User: The target is a DUF6573 family protein from Colwelliaceae: MDSELIDVSETAADVGYGFNTIGAPVFLTQKLWNLCVHWEQKNTDEQGFQEQNARLWDVLFICGTSLELNLQSFFNSMSHQYSILVIPRDGTSTAPVRAQLEASGNSEQGTLEIDLIDLVPNESEAW

The starting binder is a nanobody, numbered sequentially rather than by an antibody scheme: DVQLQASGGGSVQAGGSLRLSCVASQNVFSKGGGGWYRQVPGSQRERVALIAGLNLIYAGSVEGRFTISRDNAKNSIYLQMNNLKPEDSAVYYCRAFYKGHYWGQGTQVTVSS

The predicted pose of the binder on its target:
Amino acid sequence: MDSELIDVSETAADVGYGFNTIGAPVFLTQKLWNLCVHWEQKNTDEQGFQEQNARLWDVLFICGTSLELNLQSFFNSMSHQYSILVIPRDGTSTAPVRAQLEASGNSEQGTLEIDLIDLVPNESEAW
Amino acid sequence: DVQLQASGGGSVQAGGSLRLSCVASQNVFSKGGGGWYRQVPGSQRERVALIAGLNLIYAGSVEGRFTISRDNAKNSIYLQMNNLKPEDSAVYYCRAFYKGHYWGQGTQVTVSS
């Protein structure tokens, strides 16, 4: 098993939008969970205050709302790419970076899985 | 049981600004998210702006003019509305996303030509 999956279906249902339209159980990969969601007091001491549940809502809110706007594309490819701002749980980062994420449909299991593809610098467009 | 109180509506001329406030009875905006919606009579409520942890979403029609923000110490979210247009006239509702959904009472915004 490459990684264990974390079931976030209850929160995804509370988010709604594309998650309700698709209606599948929603899972995060362990990589995404560990870097972008999991948060405890020692992380706050090192990197500033964050809340694990709010971090989970960032992952799912952006997914659900952008999925709702891109349903045709999702159903054609069973893939939805999006990005969020996050302070990764790496012990040192104090400013947001951009996490590139992908929600993939698994037609055999009838599930959605969200994975972390890359963390890239958060570059503001000057223009 | 979470209660949300929205305020700050009023009447302004086109091009003017207003700042809406929404205060929660519990610390819900930091633990989940919040947002502003608006409704014109005869239409469904439409999303205006959402905020979660670090991420913001705006409706295309208000992007660049409206700014959502949050103050966790005051259990509050805000909507700064600049360069208002007559089509922004609506009842504005705040919403909290935390173990379900909670709505505030509306506050009327009226923008005259």
């Amino acid at each position: 098993m490459d990684s264990e999956l974390i079931d976030v279906s209850e929160t995804a249902a509370d988010v709604g939008y594309g998650f309700n339209t698709i209606g599948a159980p929603v899972f995060l990969t362990q990589k995404l969970w560990n870097l972008c969601v999991h948060w405890e007091q020692k992380n706050t001491d090192e990197q500033g205050f964050q809340e694990q549940n709010a971090r989970l809502w960032d992952v799912l809110f952006i997914c659900g709302t952008s999925l709702e706007l891109n349903l045709q594309s999702f159903f054609n490819s069973m893939s939805h790419q999006y990005s969020i701002l996050v302070i990764p749980r790496d012990g040192t980062s104090t400013a947001p970076v951009r996490a590139q994420l992908e929600a993939s449909g698994n037609s055999e299991q009838g599930t959605l899985e969200i994975d972390l593809i890359d963390l890239v610098p958060n570059e503001s467009e000057a223009w | 049981d979470v209660q949300l109180q929205a305020s700050g509506g009023g009447s302004v001329q086109a091009g003017g600004s207003l700042r809406l406030s929404c205060v929660a009875s519990q610390n819900v905006f930091s633990k989940g998210g919040g947002g502003w919606y608006r409704q014109v009579p005869g239409s469904q409520r439409e999303r205006v702006a959402l905020i979660a942890g670090l991420n913001l979403i705006y409706a295309g029609s208000v992007e660049g003019r409206f700014t959502i923000s949050r103050d966790n110490a005051k259990n509050s979210i805000y909507l700064q509305m600049n360069n208002l247009k007559p089509e922004d006239s609506a009842v504005y509702y705040c919403r909290a996303f935390y173990k379900g959904h909670y709505w505030g009472q509306g506050t009327q915004v009226t923008v005259s030509s």

Where do they meet?

Model: The site centers on the target helix carrying W57, D58 and F61. On the target, Y17 and D14 lie toward the binder's CDR3, and the I84–V86 strand meets its CDR2. None of these binders has been made or tested, so all structures and binding effects are predictions.

User: Trial 1 makes two replacements in the binder, G33A and L54I. What happens?

Model: G33 in CDR1 has no lasting contact, while L54 in CDR2 touches target D58, L85, V86 and P96. The pair is predicted to improve binding and becomes the working design. A33 rests against target W57 and F61, and I54 keeps L85 and P96. The added methyl probably fills space beside the aromatic rings, though neither replacement is isolated.

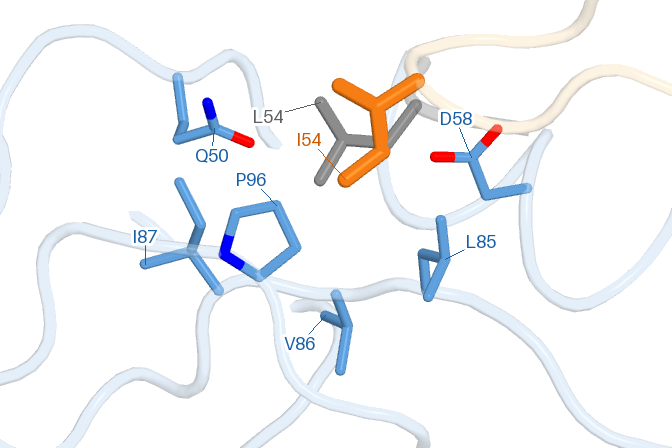
L54I near target D58, L85, V86 and P96, with the old side chain gray, the new one orange and target residues blue. Here and below, any dashes link polar atoms that lie close in one sampled model; the text follows the consensus of the predictions, so the two can differ.

User: What about L50T with N55Y in trial 2?

Model: In CDR2, L50 lies against target F61 and T65. N55 touches target I62, I84 and L85, hydrogen-bonding to the L85 backbone. The predicted effect is strongly negative, and no reliable pose emerges. Threonine offers less hydrophobic surface, and tyrosine may be too large for the asparagine's niche.

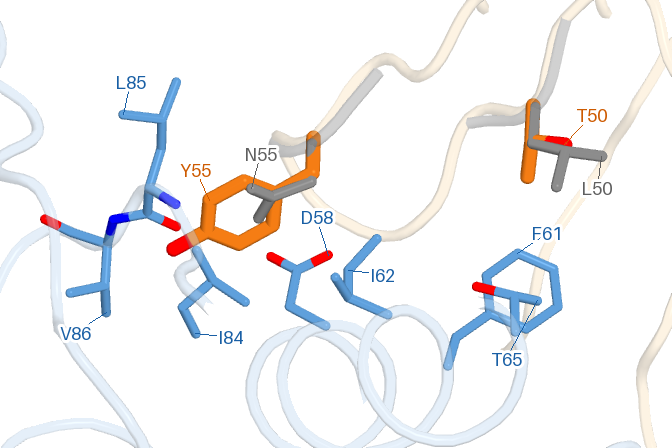
N55Y and L50T, overlaid on the earlier pose, near target F61, T65 and L85.

User: Trial 3 pairs L50T with N55F instead.

Model: The same contacts are at stake, and this too is predicted to be very damaging, leaving the pose uncertain. Phenylalanine lacks the amide that bonds to the target strand, but the shared L50T could explain both results.

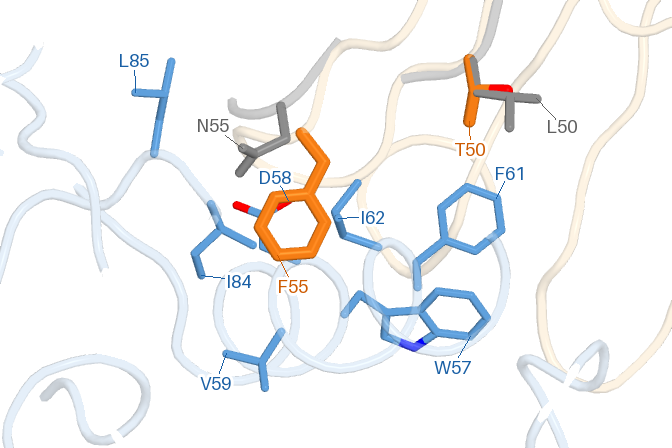
N55F and L50T, overlaid on the earlier pose, near target F61, I62 and L85.

User: And trial 4, L50F with I54V?

Model: L50 covers target F61 and T65, and I54 meets target L85 and P96. The variant is expected to be a much weaker binder. With no dependable pose, crowding by phenylalanine and valine's shorter reach are only guesses.

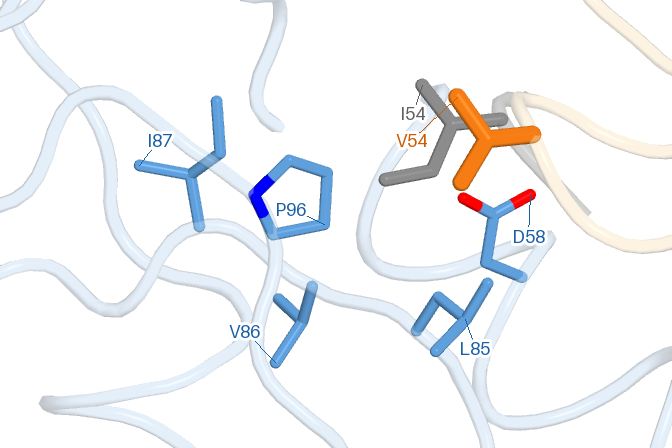
I54V beside target L85, V86 and P96.

User: Trial 5 puts A52F and G53Y into CDR2.

Model: A52 touches target F61, and the G53 backbone bonds to target D58. These replacements are predicted to impair binding severely. The complex cannot be placed with confidence, perhaps because two rings overcrowd a loop lying close to the helix.

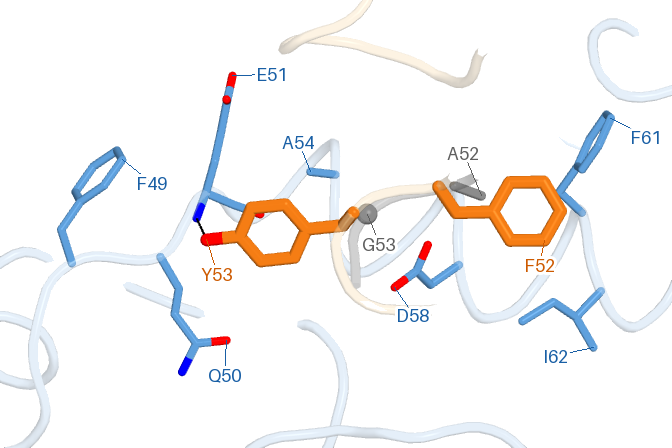
G53Y and A52F near target A54, D58 and F61.

User: How do Y98S and G100A fare in trial 6?

Model: In CDR3, Y98 leans on target W57, and the G100 backbone bonds to target D14. The predicted effect is positive, and both join the working design. S98 only grazes target D14 and W57, A100 has no stable contact, and binder K99 loses a backbone bond to D14. These losses do not explain the gain.

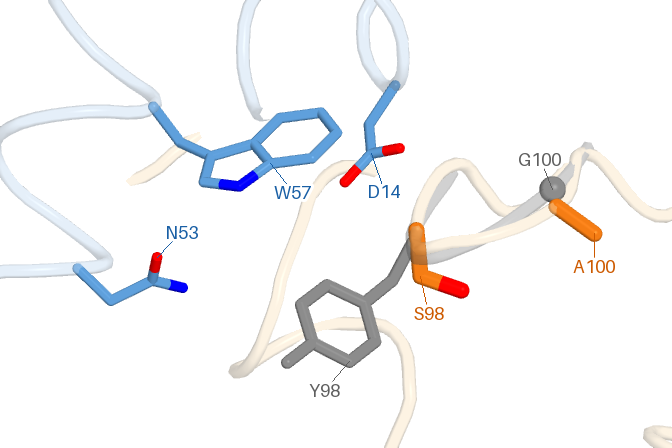
Y98S and G100A near target D14 and W57.

User: Trial 7 changes CDR1 with K31L and G32S.

Model: The K31 backbone bonds to target N53, and G32 brushes target W57. The pair is predicted to be tolerated, with no clear gain, so it is not kept. L31 skims the target without that bond, while S32 settles against W57, possibly an even trade.

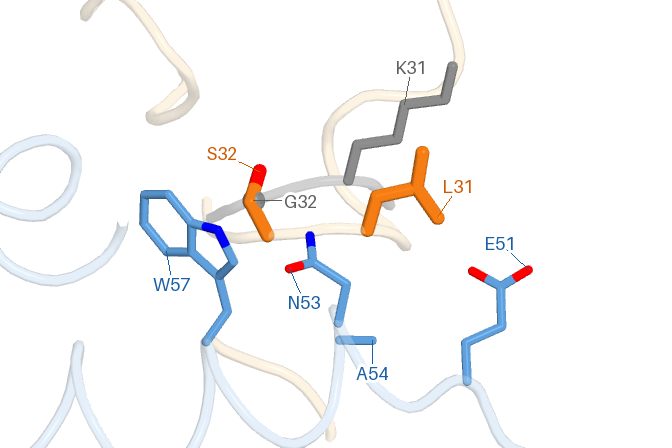
K31L and G32S near target N53, A54 and W57.

User: What do A52R and F97L do in trial 8?

Model: A52 sits against target F61, and F97 in CDR3 contacts target Y17, W57 and F61. Predicted binding is greatly impaired, with no trustworthy pose. Arginine may not fit at 52, and leucine may cover the three rings less well.

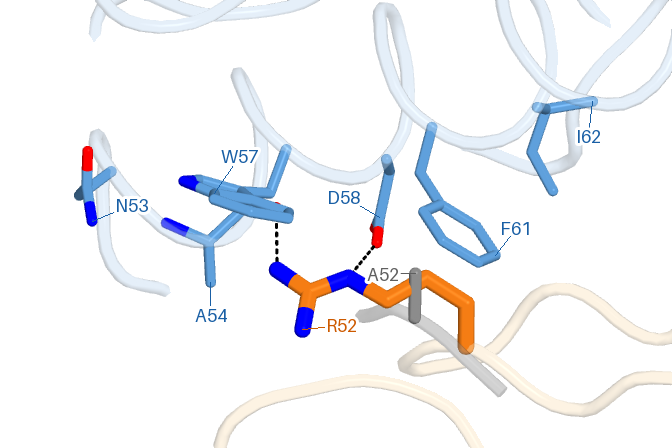
A52R near target W57, D58 and F61.

User: Trial 9 combines G53R and I54L.

Model: In the working design, G53 just grazes target A54 and D58. I54 bonds through its backbone to target D58 and touches L85, V86 and P96. The combination is predicted to be advantageous and is carried forward. R53 rests on target A54, both new residues make backbone bonds to D58, and L54 keeps L85 and V86. Binder A52 also reaches D58. A snugger fit around that aspartate may be the reason; arginine shows no salt bridge.

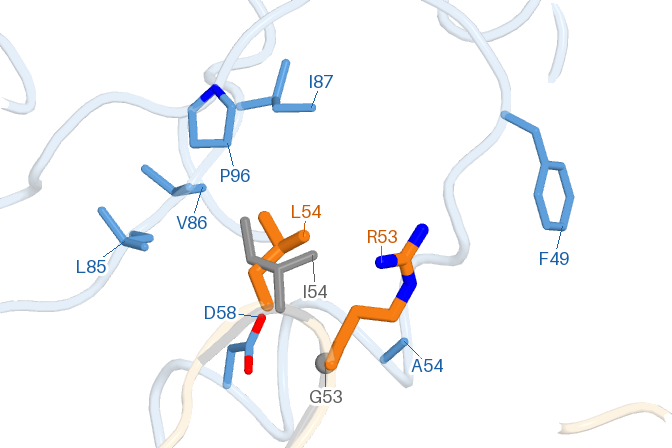
I54L and G53R near target A54, D58, L85 and V86.

User: What if both become glycine, R53G and L54G, in trial 10?

Model: Their side chains cover target A54, L85 and V86. A far weaker binder is expected. The backbone bonds to target D58 survive, but that packing disappears, so the bonds alone seem insufficient. Earlier working designs have G53, which casts suspicion on L54G.

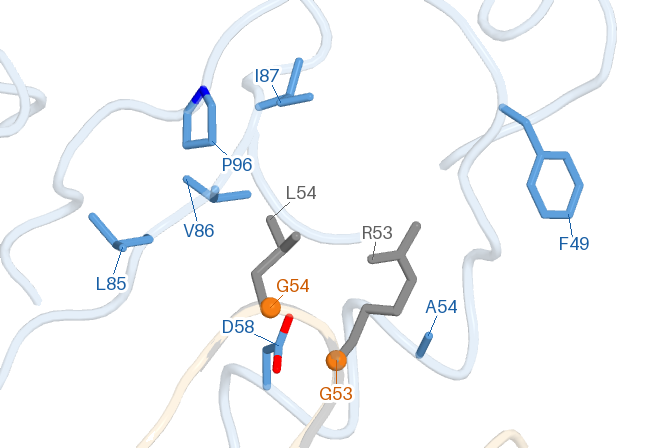
L54G and R53G near target A54, D58, L85 and V86.

User: Trial 11 tries I51V and L54F.

Model: I51 in CDR2 scarcely meets target F61, while L54 holds target D58, L85 and V86. The predicted effect is sharply negative. V51 makes no lasting contact, and F54 trades target V86 for I87 and P96. Binder N55 loses its backbone bond to D58, and K99 its salt bridge to target E10. The larger ring may displace the loop.

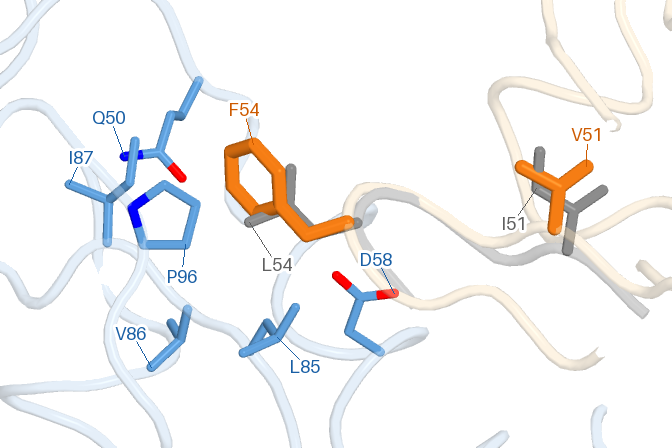
L54F and I51V near target L85, I87 and P96.

User: And L54K with S98P in trial 12?

Model: L54 lies on target L85 and V86, and S98 lightly touches target D14 and W57. This is predicted to be highly damaging, and no convincing pose remains. Lysine would bring charge to a hydrophobic patch, and proline could distort CDR3.

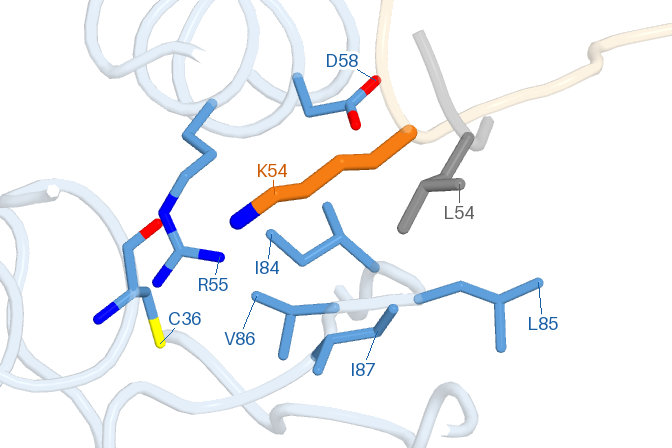
L54K, overlaid on the earlier pose, near target D58, L85 and V86.

User: Trial 13 makes G32T and F97M.

Model: G32 brushes target W57, and F97 spans target Y17, W57 and F61. Together the replacements are predicted to impair binding greatly. T32 only skims target E51, N53 and A54, M97 finds no steady partner, and binder K31 loses its bond to N53. A flexible methionine seems a poor substitute for the ring.

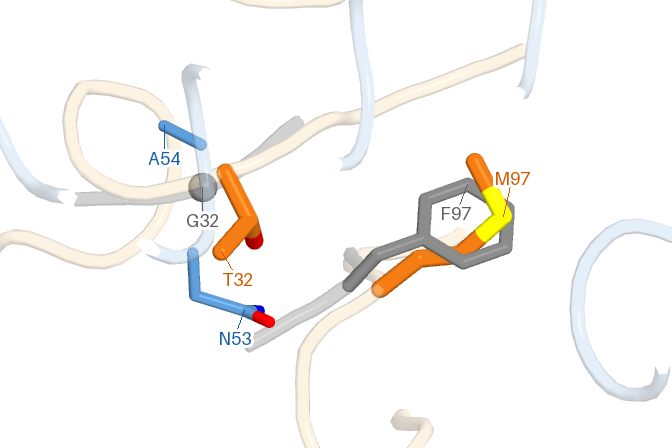
F97M and G32T near target N53 and A54, with the old binder overlaid on the new pose.

User: What follows from A33G and R53S in trial 14?

Model: A33 contacts target W57 and F61, and R53 contacts target A54 and D58. The variant is expected to be a much weaker binder. S53 keeps both partners, but G33 has none, the pose shifts, and binder Y37 and R95 lose their hydrogen bonds to target Y17. Alongside trial 1, this suggests that the methyl helps seat the binder.

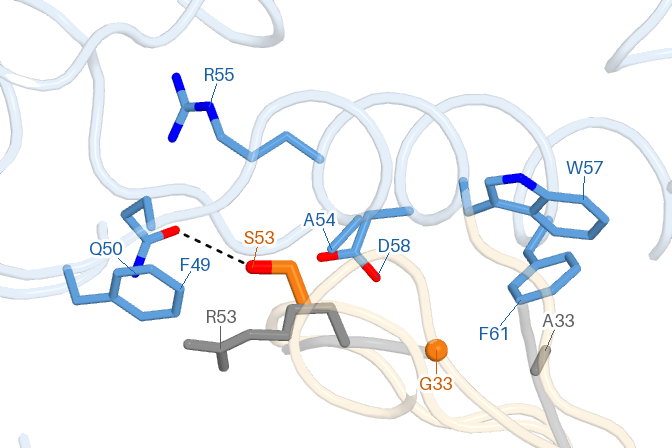
R53S and A33G near target A54, W57, D58 and F61.

User: Trial 15 introduces A33F and F97I.

Model: Both old residues touch target W57 and F61, and F97 also reaches target Y17. The predicted effect is negative by a wide margin. F33 meets all three rings, while I97 misses F61, and binder K31, L50 and A52 each lose a contact. Moving the bulk to position 33 may disturb the surrounding fit.

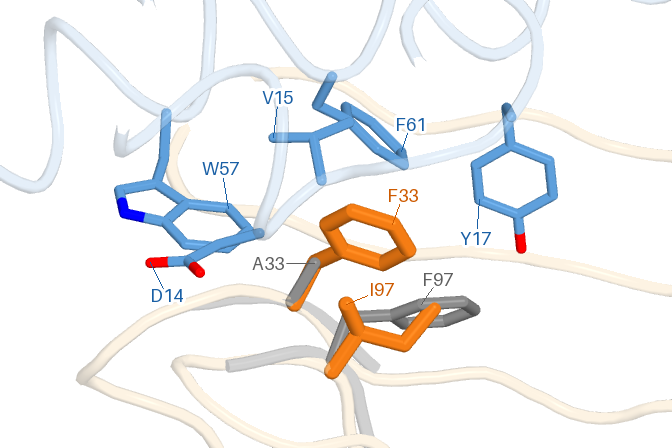
F97I and A33F near target Y17, W57 and F61.

User: How about L50I and F97K in trial 16?

Model: L50 covers target F61 and T65, and F97 the target's three aromatic rings. These replacements are predicted to be severely damaging. I50 keeps only F61, K97 keeps only W57, and binder Y37 and R95 let go of target Y17. A charged chain probably suits this aromatic surface poorly.

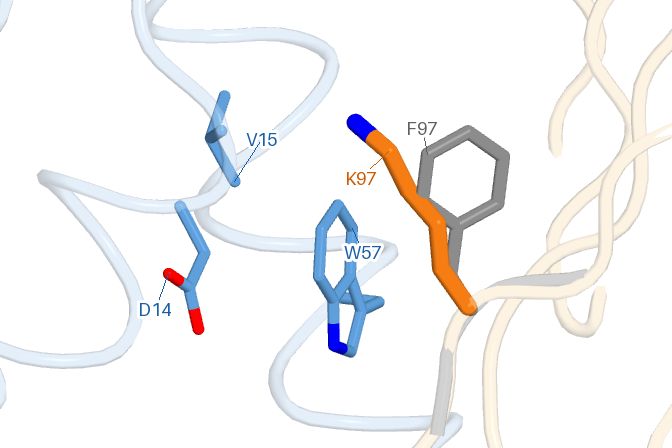
F97K near target D14, V15 and W57, with the old binder overlaid on the new pose.

User: Trial 17 pairs L50F with L54M.

Model: L50 touches target F61 and T65, and L54 touches target D58, L85 and V86. A weaker binder is expected, though the drop is smaller than with L50F and I54V. All those contacts persist, and M54 adds target I87 and P96, but binder N55 loses its backbone bond to D58. The extra reach may come at the cost of loop geometry.

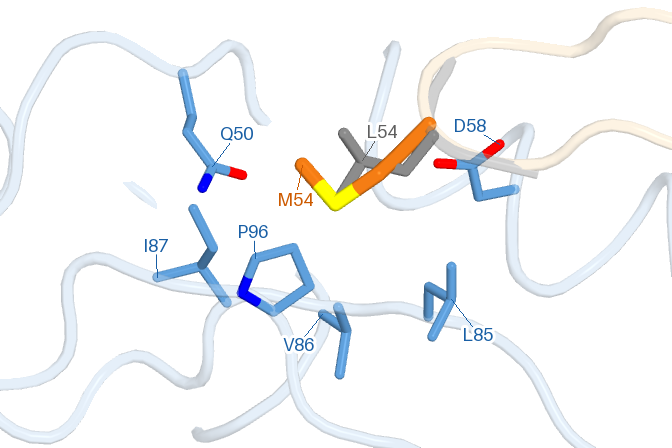
L54M near target L85, V86, I87 and P96.

User: What do L50A and K99Y do in trial 18?

Model: L50 rests on target F61 and T65, while K99 in CDR3 forms salt bridges with target E10 and D14. The pair is predicted to impair binding heavily. A50 retains only F61, Y99 has no stable contact, and binder R95 and F97 lose target Y17. Removing the charge may loosen CDR3, although L50A could contribute too.

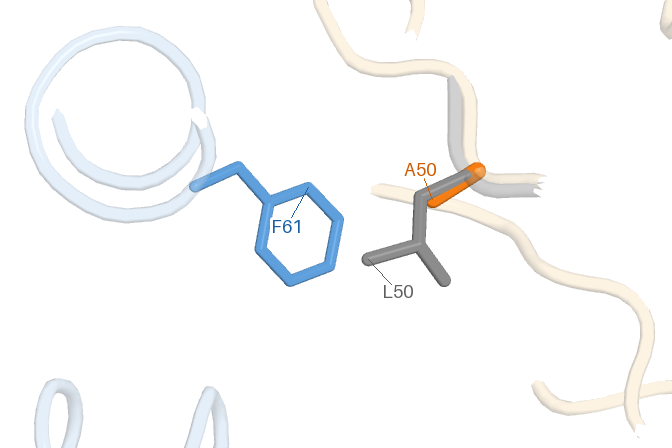
L50A beside target F61, with the old binder overlaid on the new pose.

User: Which design is best overall?

Model: It is the working design from trial 9: DVQLQASGGGSVQAGGSLRLSCVASQNVFSKGAGGWYRQVPGSQRERVALIARLNLIYAGSVEGRFTISRDNAKNSIYLQMNNLKPEDSAVYYCRAFSKAHYWGQGTQVTVSS

It carries G33A, G53R, Y98S and G100A, with position 54 back to leucine. Its modelled interface is confident, and it is expected to be a much stronger binder than the start.

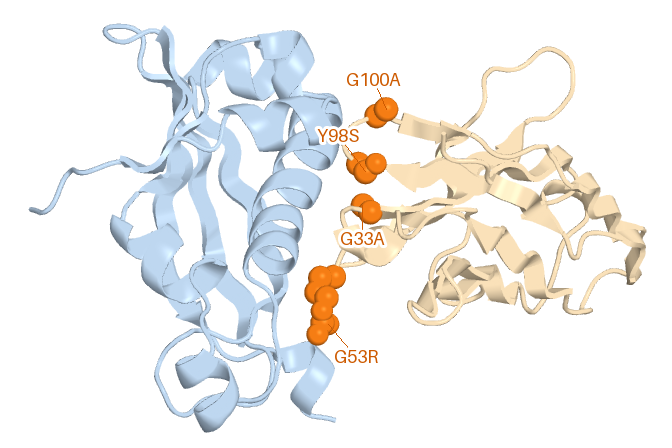
The final complex, with the target pale blue, the binder pale orange and side chains that differ from the start as orange spheres.

User: What does this target want from a binder?

Model: The predictions favor close hydrophobic cover for target Y17, W57 and F61, supplied by phenylalanine at binder position 97, alanine at 33 and leucine at 50. Binder Y37 and R95 add hydrogen bonds to Y17.

Around target D58, they favor backbone bonds from binder positions 53 to 55, with a small residue at 52 and arginine at 53. Leucine or isoleucine at 54 suits the target's hydrophobic strand, and asparagine at 55 bonds to both D58 and the L85 backbone. A positive side chain at binder position 99 complements target E10 and D14.

The predictions disfavor variants with bulky residues at 33, 52 or 55, with glycine, lysine or phenylalanine at 54, or without L50 or F97. Because every replacement comes paired with another, these preferences are inferences, firmest where several trials agree.